# Shaping a minibinder against an archaeal Toprim protein

A loop tyrosine, set among leucines and ringed by arginines and lysines, marks the binding site on our target, a Toprim domain-containing protein from Archaea. The structures and binding effects described here may be plausible, but all are computed, not measured.

Target sequence: MAKRLKFRSRLFEDLSNIVDKLSAESLNGVPIIVEGKRDEEGLRRAGVKGEIIQVKSIRGLRRLFEKRDVKRVILLPDLDSEGERLTKILIQSLEGVVGEIDLSYRKRLMEFKRYGLIEMESLDKLLNRLRPVRR

Starting minibinder, 79 residues: SEYERRVRAAARREVAELLRLVGLPPELAAVFDIEDPDARNRAAYRVVDLVQEPGDPDAEEVVDRLFEIQHEVADAARQ

Co-folded model of the target and the binder:
Amino acid sequence: MAKRLKFRSRLFEDLSNIVDKLSAESLNGVPIIVEGKRDEEGLRRAGVKGEIIQVKSIRGLRRLFEKRDVKRVILLPDLDSEGERLTKILIQSLEGVVGEIDLSYRKRLMEFKRYGLIEMESLDKLLNRLRPVRR
Amino acid sequence: SEYERRVRAAARREVAELLRLVGLPPELAAVFDIEDPDARNRAAYRVVDLVQEPGDPDAEEVVDRLFEIQHEVADAARQ
Repeated sequence: MAKRLKFRSRLFEDLSNIVDKLSAESLNGVPIIVEGKRDEEGLRRAGVKGEIIQVKSIRGLRRLFEKRDVKRVILLPDLDSEGERLTKILIQSLEGVVGEIDLSYRKRLMEFKRYGLIEMESLDKLLNRLRPVRR
Repeated sequence: SEYERRVRAAARREVAELLRLVGLPPELAAVFDIEDPDARNRAAYRVVDLVQEPGDPDAEEVVDRLFEIQHEVADAARQ
């Protein structure tokens, strides 16, 4: 790199871009699936404005999407082993019910685990830690 | 691996010095002795919380470096 950018600032830009794209997706009718209420609240605090759906029950979520002609859903369970198990269950349960199951955002967020991002509930906290403060 | 352990040991030493610079206990650098990567990462970002002080350029420099160190440690763990 010919000029050095602060590593923290690059991380902030990358994470902010992911959040902005998530918000645009959900505003355009792509639902975002999270584990619970605190995860939805964390995404809202981070700036995600469109539709977020909590997994209340697997069968209930399947029935919801059977009634809707949804082309794509974004899965964002927590980034730990329990969230990975839920992701696999959701893929199996929603197969044939939705047009596409999008895992790309979860995959991108996995790169931020090393900076303490495990639960979607704490996404806004990581953004705040990364946000540069100038004098 | 031996490489990973050396990288973590170097990280612990550098973080201890950074903590001294901002008046925090250097013993907090022991978070790098945690073997489980997820637990280590959560503990390390708690250290970031202790260092952060808005409007303090020394604290900002330390936080910048802490994120770099976390990246280096995570890269070493992937080998």

The binder meets this tyrosine, the target's Tyr115, and its neighbours with helix 3 (including positions 38 to 54) and helix 4 (including positions 60 to 78). Each design mutates the parent sequence, meaning the best binder so far, and is compared with it.

## 1. R42H and F67L

The binder with R42H and F67L is a weaker predicted hit than the parent sequence. In the parent, Arg42 pairs with target Glu119 and touches Ile118, while Phe67 nestles among target Arg8, Tyr115, Leu126, Arg129 and Leu130. The mutant cannot be placed reliably, and either change could be responsible.

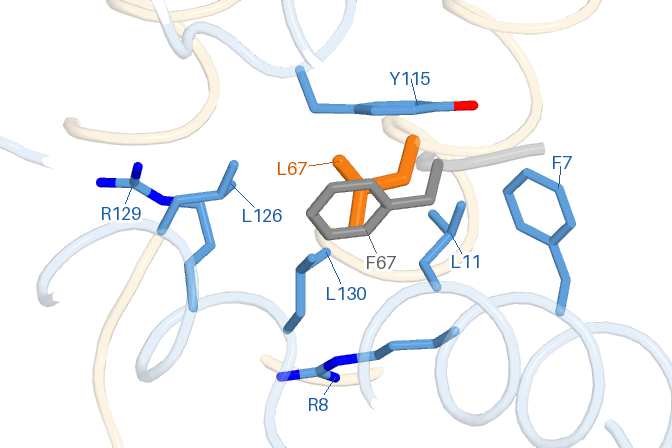
F67L, with the old side chain gray, the new one orange and target residues, including Tyr115, Leu126 and Leu130, blue. Here and below, any dashes link polar atoms that lie close in one sampled model; the description keeps to bonds found in a majority of the models.

## 2. E60Y

Checked in silico, E60Y looks like a downgrade. Glu60 forms a salt bridge with target Arg8 and rests against Val133. The tyrosine's contacts are uncertain, but losing the negative charge is a likely cost.

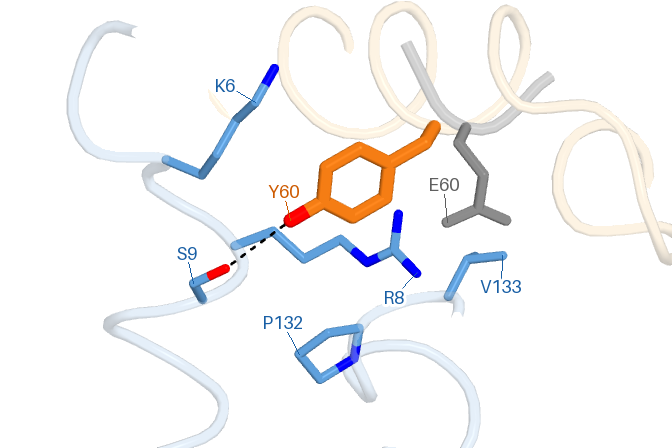
E60Y near target Lys6, Arg8 and Val133.

## 3. F67A

The F67A form is predicted to grip the target less tightly. No dependable structure emerges, but a methyl group presumably cannot fill the space that the ring occupies between the target's Tyr115 and leucines.

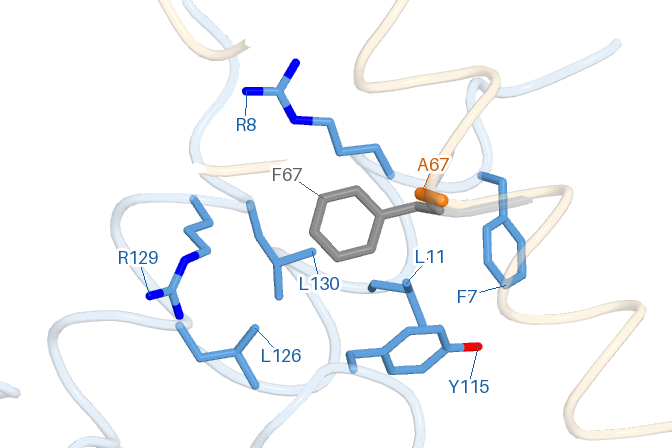
F67A laid onto the parent's pose, among target Arg8, Tyr115, Leu126 and Leu130.

## 4. F67M and R78I

For predicted binding, F67M with R78I is detrimental. Isoleucine removes a positive charge close to target Arg114, while methionine replaces the well-surrounded ring. Losing the ring may outweigh any relief, though the new contacts are unknown and the effects are not separated.

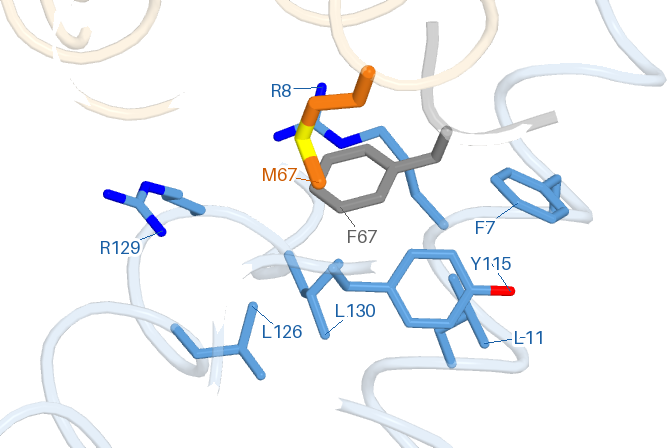
F67M amid target Tyr115, Leu126, Arg129 and Leu130.

## 5. N41Q and V48Y

With N41Q and V48Y, the binder is a weaker hit in the model. Asn41 hydrogen-bonds to the backbone of target Lys113, and Val48 only grazes target Arg129. Larger side chains may fit poorly here, but there is no trustworthy pose to check.

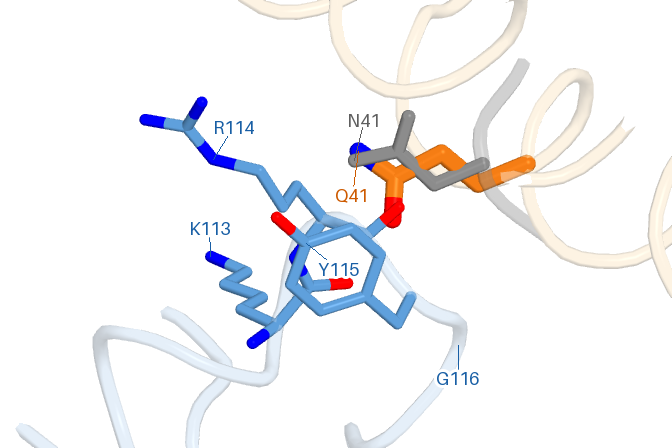
N41Q beside the target stretch from Lys113 to Gly116.

## 6. R78E

In silico, R78E looks like an upgrade. Arg78, at the end of helix 4, sits near the like charge of target Arg114, whereas Glu78 forms a salt bridge with it. Turning repulsion into attraction probably explains the gain. Elsewhere, target Tyr115 trades packing against binder Gln70 and His71 for Tyr45. R78E joins the parent sequence.

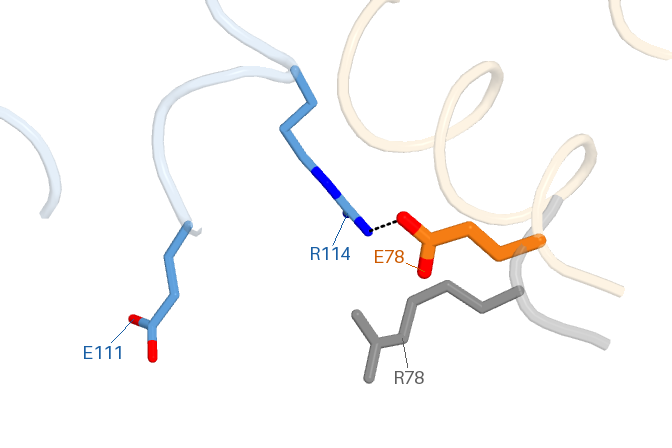
R78E with target Glu111 and Arg114.

## 7. V63Y

The V63Y form is expected to grip far less tightly. Val63 lies against target Arg8. The mutant's placement is unresolved, but a bulky ring may crowd a spot where valine fits.

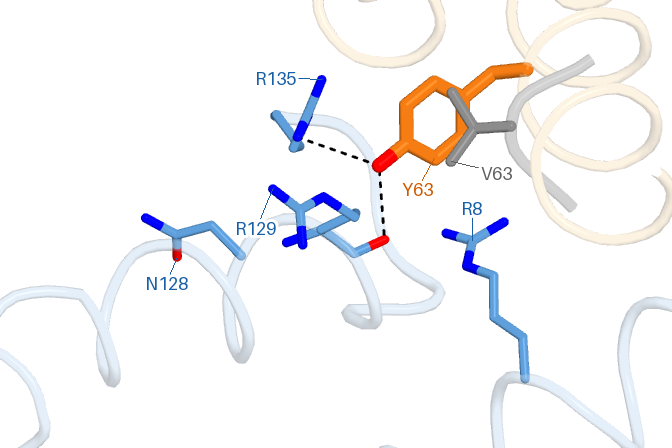
V63Y near target Arg8, Arg129 and Arg135.

## 8. E68A and A74L

As far as modelled binding goes, E68A with A74L is detrimental. Glu68 touches target Phe7, and Ala74 touches target Arg114. Trimming the first could lose contact and enlarging the second could cause crowding, but without a reliable structure both remain guesses.

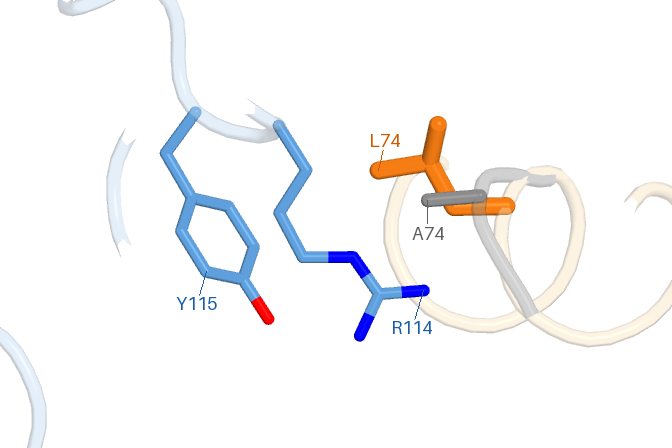
A74L beside target Arg114 and Tyr115.

## 9. E68M

The binder with E68M is predicted to be comparable to the parent sequence. Methionine leans on target Phe7 as glutamate does, suggesting that this contact does not need a charge. The parent keeps Glu68.

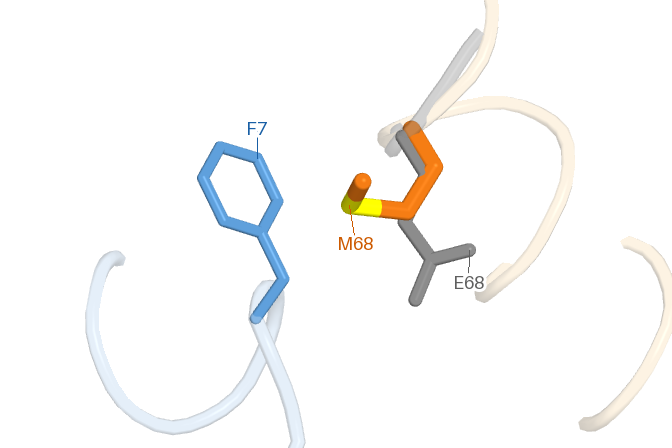
E68M next to target Phe7.

## 10. Y45M

Checked computationally, Y45M looks like a large upgrade. Tyr45, on helix 3, contacts target Tyr115, Gly116 and Arg129, and methionine keeps all but Gly116. Meanwhile, binder Phe67 reaches target Leu11 and binder Gln70 regains Tyr115. A slimmer, flexible, nonpolar side chain may let both helices settle more snugly. Y45M is carried forward.

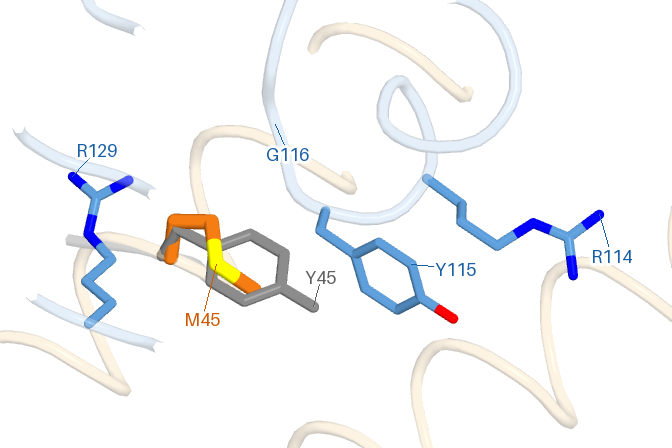
Y45M among target Tyr115, Gly116 and Arg129.

## 11. D49L and E68Q

The form with D49L and E68Q grips less tightly in the model. Leu49 touches target Lys125 and Arg129 but gives up aspartate's salt bridge to Arg129, and binder Met45 shifts off target Tyr115 and Arg129. Gln68 still meets target Phe7. Since position 68 tolerates methionine, D49L is the likelier cause.

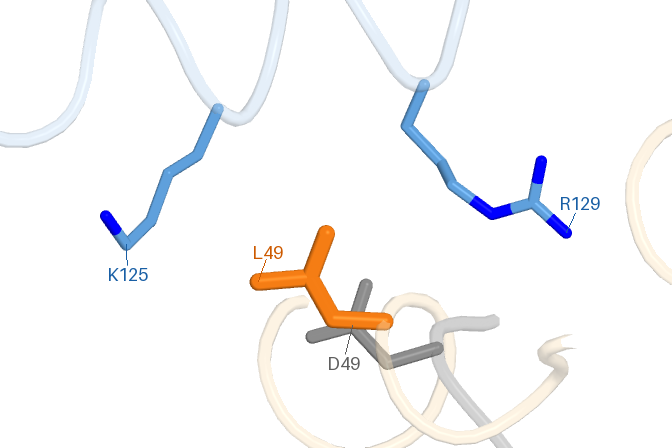
D49L facing target Lys125 and Arg129.

## 12. N41Q

For computed binding, N41Q alone is detrimental. Glutamine stays against target Arg114 and reaches Gly116, but loses the hydrogen bond to the Lys113 backbone. Binder Phe67 also loses target Leu11. One extra methylene apparently puts the amide out of register.

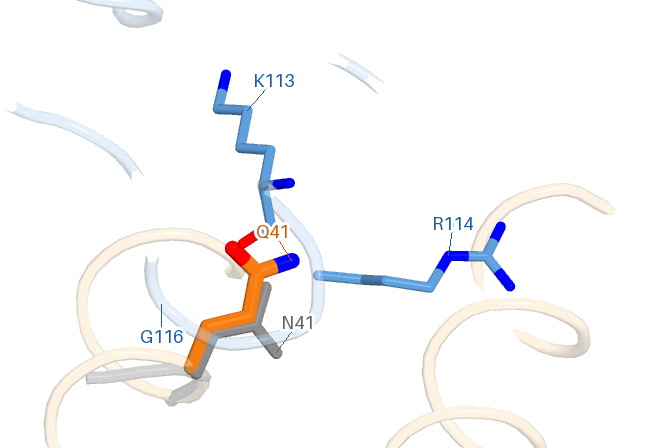
N41Q with target Lys113, Arg114 and Gly116.

## 13. M45F and E60R

The binder with M45F and E60R is a weaker predicted hit. Phe45 leaves target Tyr115 for Lys125 and Leu126 while keeping Arg129. Arg60 hydrogen-bonds to the backbone of target Val133, but the salt bridge to Arg8 is gone. Either could hurt, given the earlier results for a ring at 45 and a lost acid at 60.

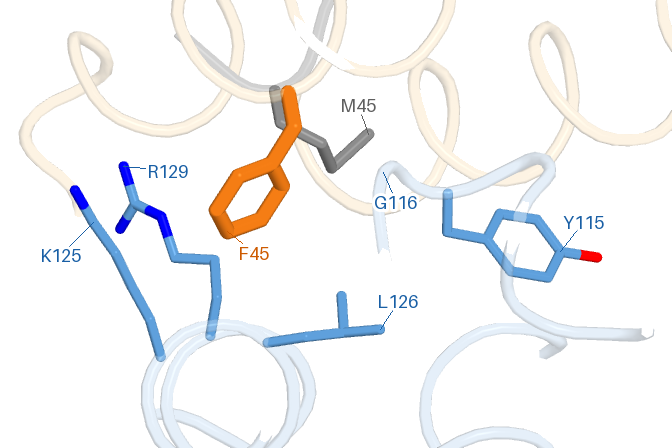
M45F near target Tyr115, Lys125, Leu126 and Arg129.

## 14. M45E and V63D

In silico, M45E with V63D looks like a severe downgrade. Glu45 loses methionine's packing and only skims target Gly116 and Lys125. Asp63 forms salt bridges with target Arg8 and Arg129, but binder Glu60 and Asp49 lose theirs to those same arginines. The new acid seems to compete for partners already taken.

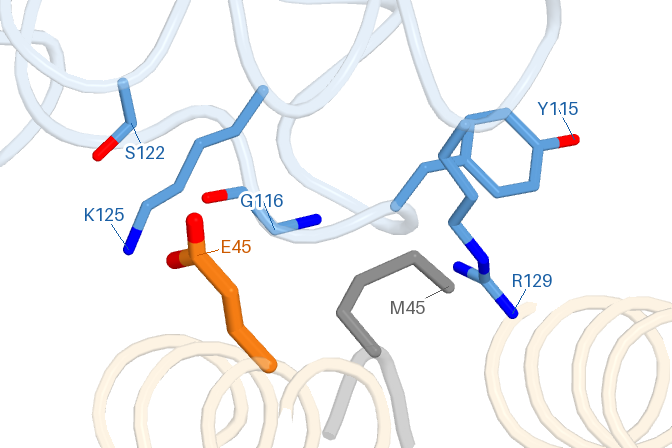
M45E with target Tyr115, Gly116, Lys125 and Arg129.

## 15. Q52S and P54T

The form with Q52S and P54T is predicted to grip more tightly. Gln52's hydrogen bond to the backbone of target Arg129 disappears, and neither new residue, at the end of helix 3, holds a lasting contact with the target. The contacts do not explain this gain. Both mutations enter the parent sequence.

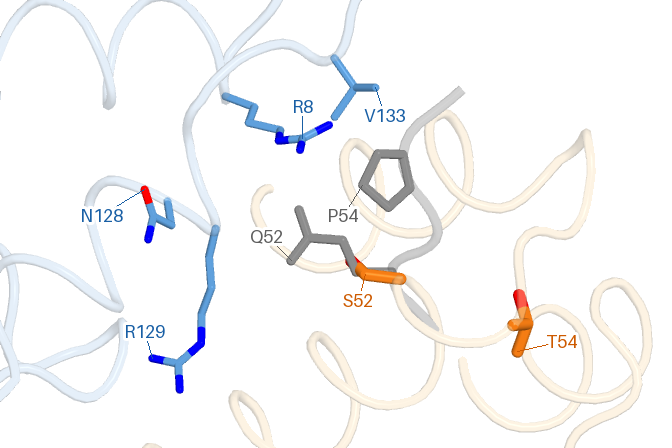
Q52S and P54T with target Arg8, Asn128, Arg129 and Val133.

## 16. D49P and D64E

As far as predicted binding goes, D49P with D64E is highly detrimental. Pro49 loses the salt bridge to target Arg129 and, lacking a backbone NH, may distort helix 3. Glu64 hydrogen-bonds to the target backbone at Phe7 and Arg8 but forfeits aspartate's salt bridges to Lys6 and Arg8. Both changes may contribute.

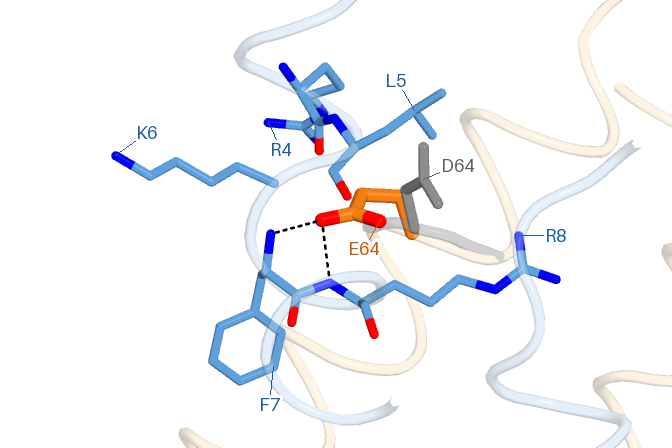
D64E along the target stretch from Arg4 to Arg8.

## 17. Q70M and H71K

With Q70M and H71K, the binder is a weaker computed hit. Met70 still touches target Tyr115, and Lys71 target Phe7. However, Gln70's hydrogen bond to the backbone of target Arg114 is lost, as are His71's to Arg114 and Tyr115. Packing alone seems a poor substitute.

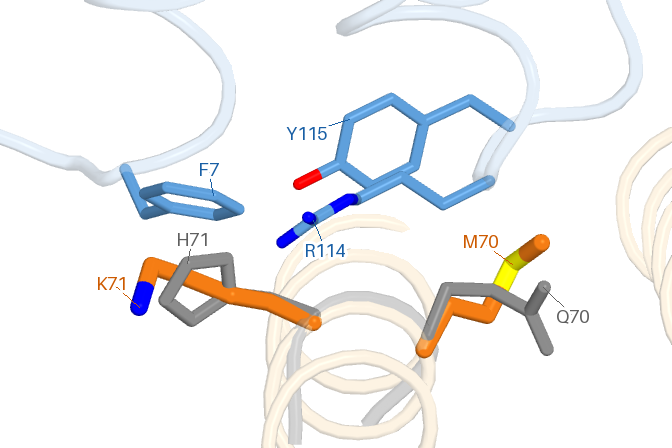
Q70M and H71K beside target Phe7, Arg114 and Tyr115.

## 18. D38E

Checked in silico, D38E looks like a wash. Either acid pairs with target Lys113 and touches Ile118, so length seems to matter little here, although binder Arg42 loses its bridge to target Glu119. The parent keeps Asp38.

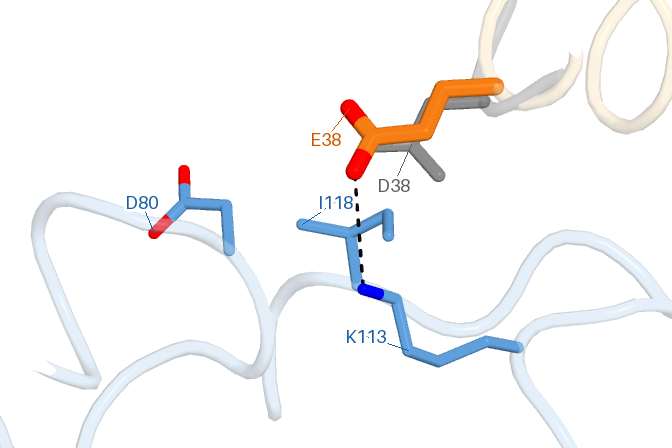
D38E near target Asp80, Lys113 and Ile118.

## What this target wants from a binder

Design 15 is the best overall. It carries Y45M, Q52S, P54T and R78E, has a confidently modelled interface, and is predicted to bind far better than the start.

Final sequence: SEYERRVRAAARREVAELLRLVGLPPELAAVFDIEDPDARNRAAMRVVDLVSETGDPDAEEVVDRLFEIQHEVADAAEQ

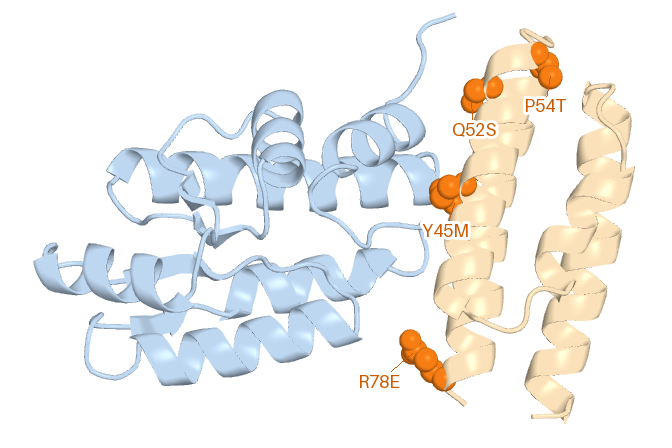
The final complex, with the target pale blue, the binder pale orange and side chains that differ from the start as orange spheres.

The predictions favor a nonpolar centre, with phenylalanine at binder position 67 among the target's Tyr115 and leucines, flexible methionine at 45 and compact valine at 63. Around it, they favor acids facing the target's basic residues: 78 toward Arg114, 60 toward Arg8 and, on less direct evidence, 49 toward Arg129 and 64 toward Lys6 and Arg8. Either acid serves at 38. Binder Asn41 and the Gln70 and His71 pair supply hydrogen bonds to the target from Lys113 to Tyr115. Position 68 accepts glutamate or methionine, and Ser52 with Thr54 is favored for unclear reasons.

The predictions argue against shrinking residue 67, placing tyrosine at 45 or 63, lengthening Asn41 or setting a positive charge beside target Arg114. Paired mutations also cast doubt on proline in the middle of helix 3 and on new acids that compete with existing salt bridges.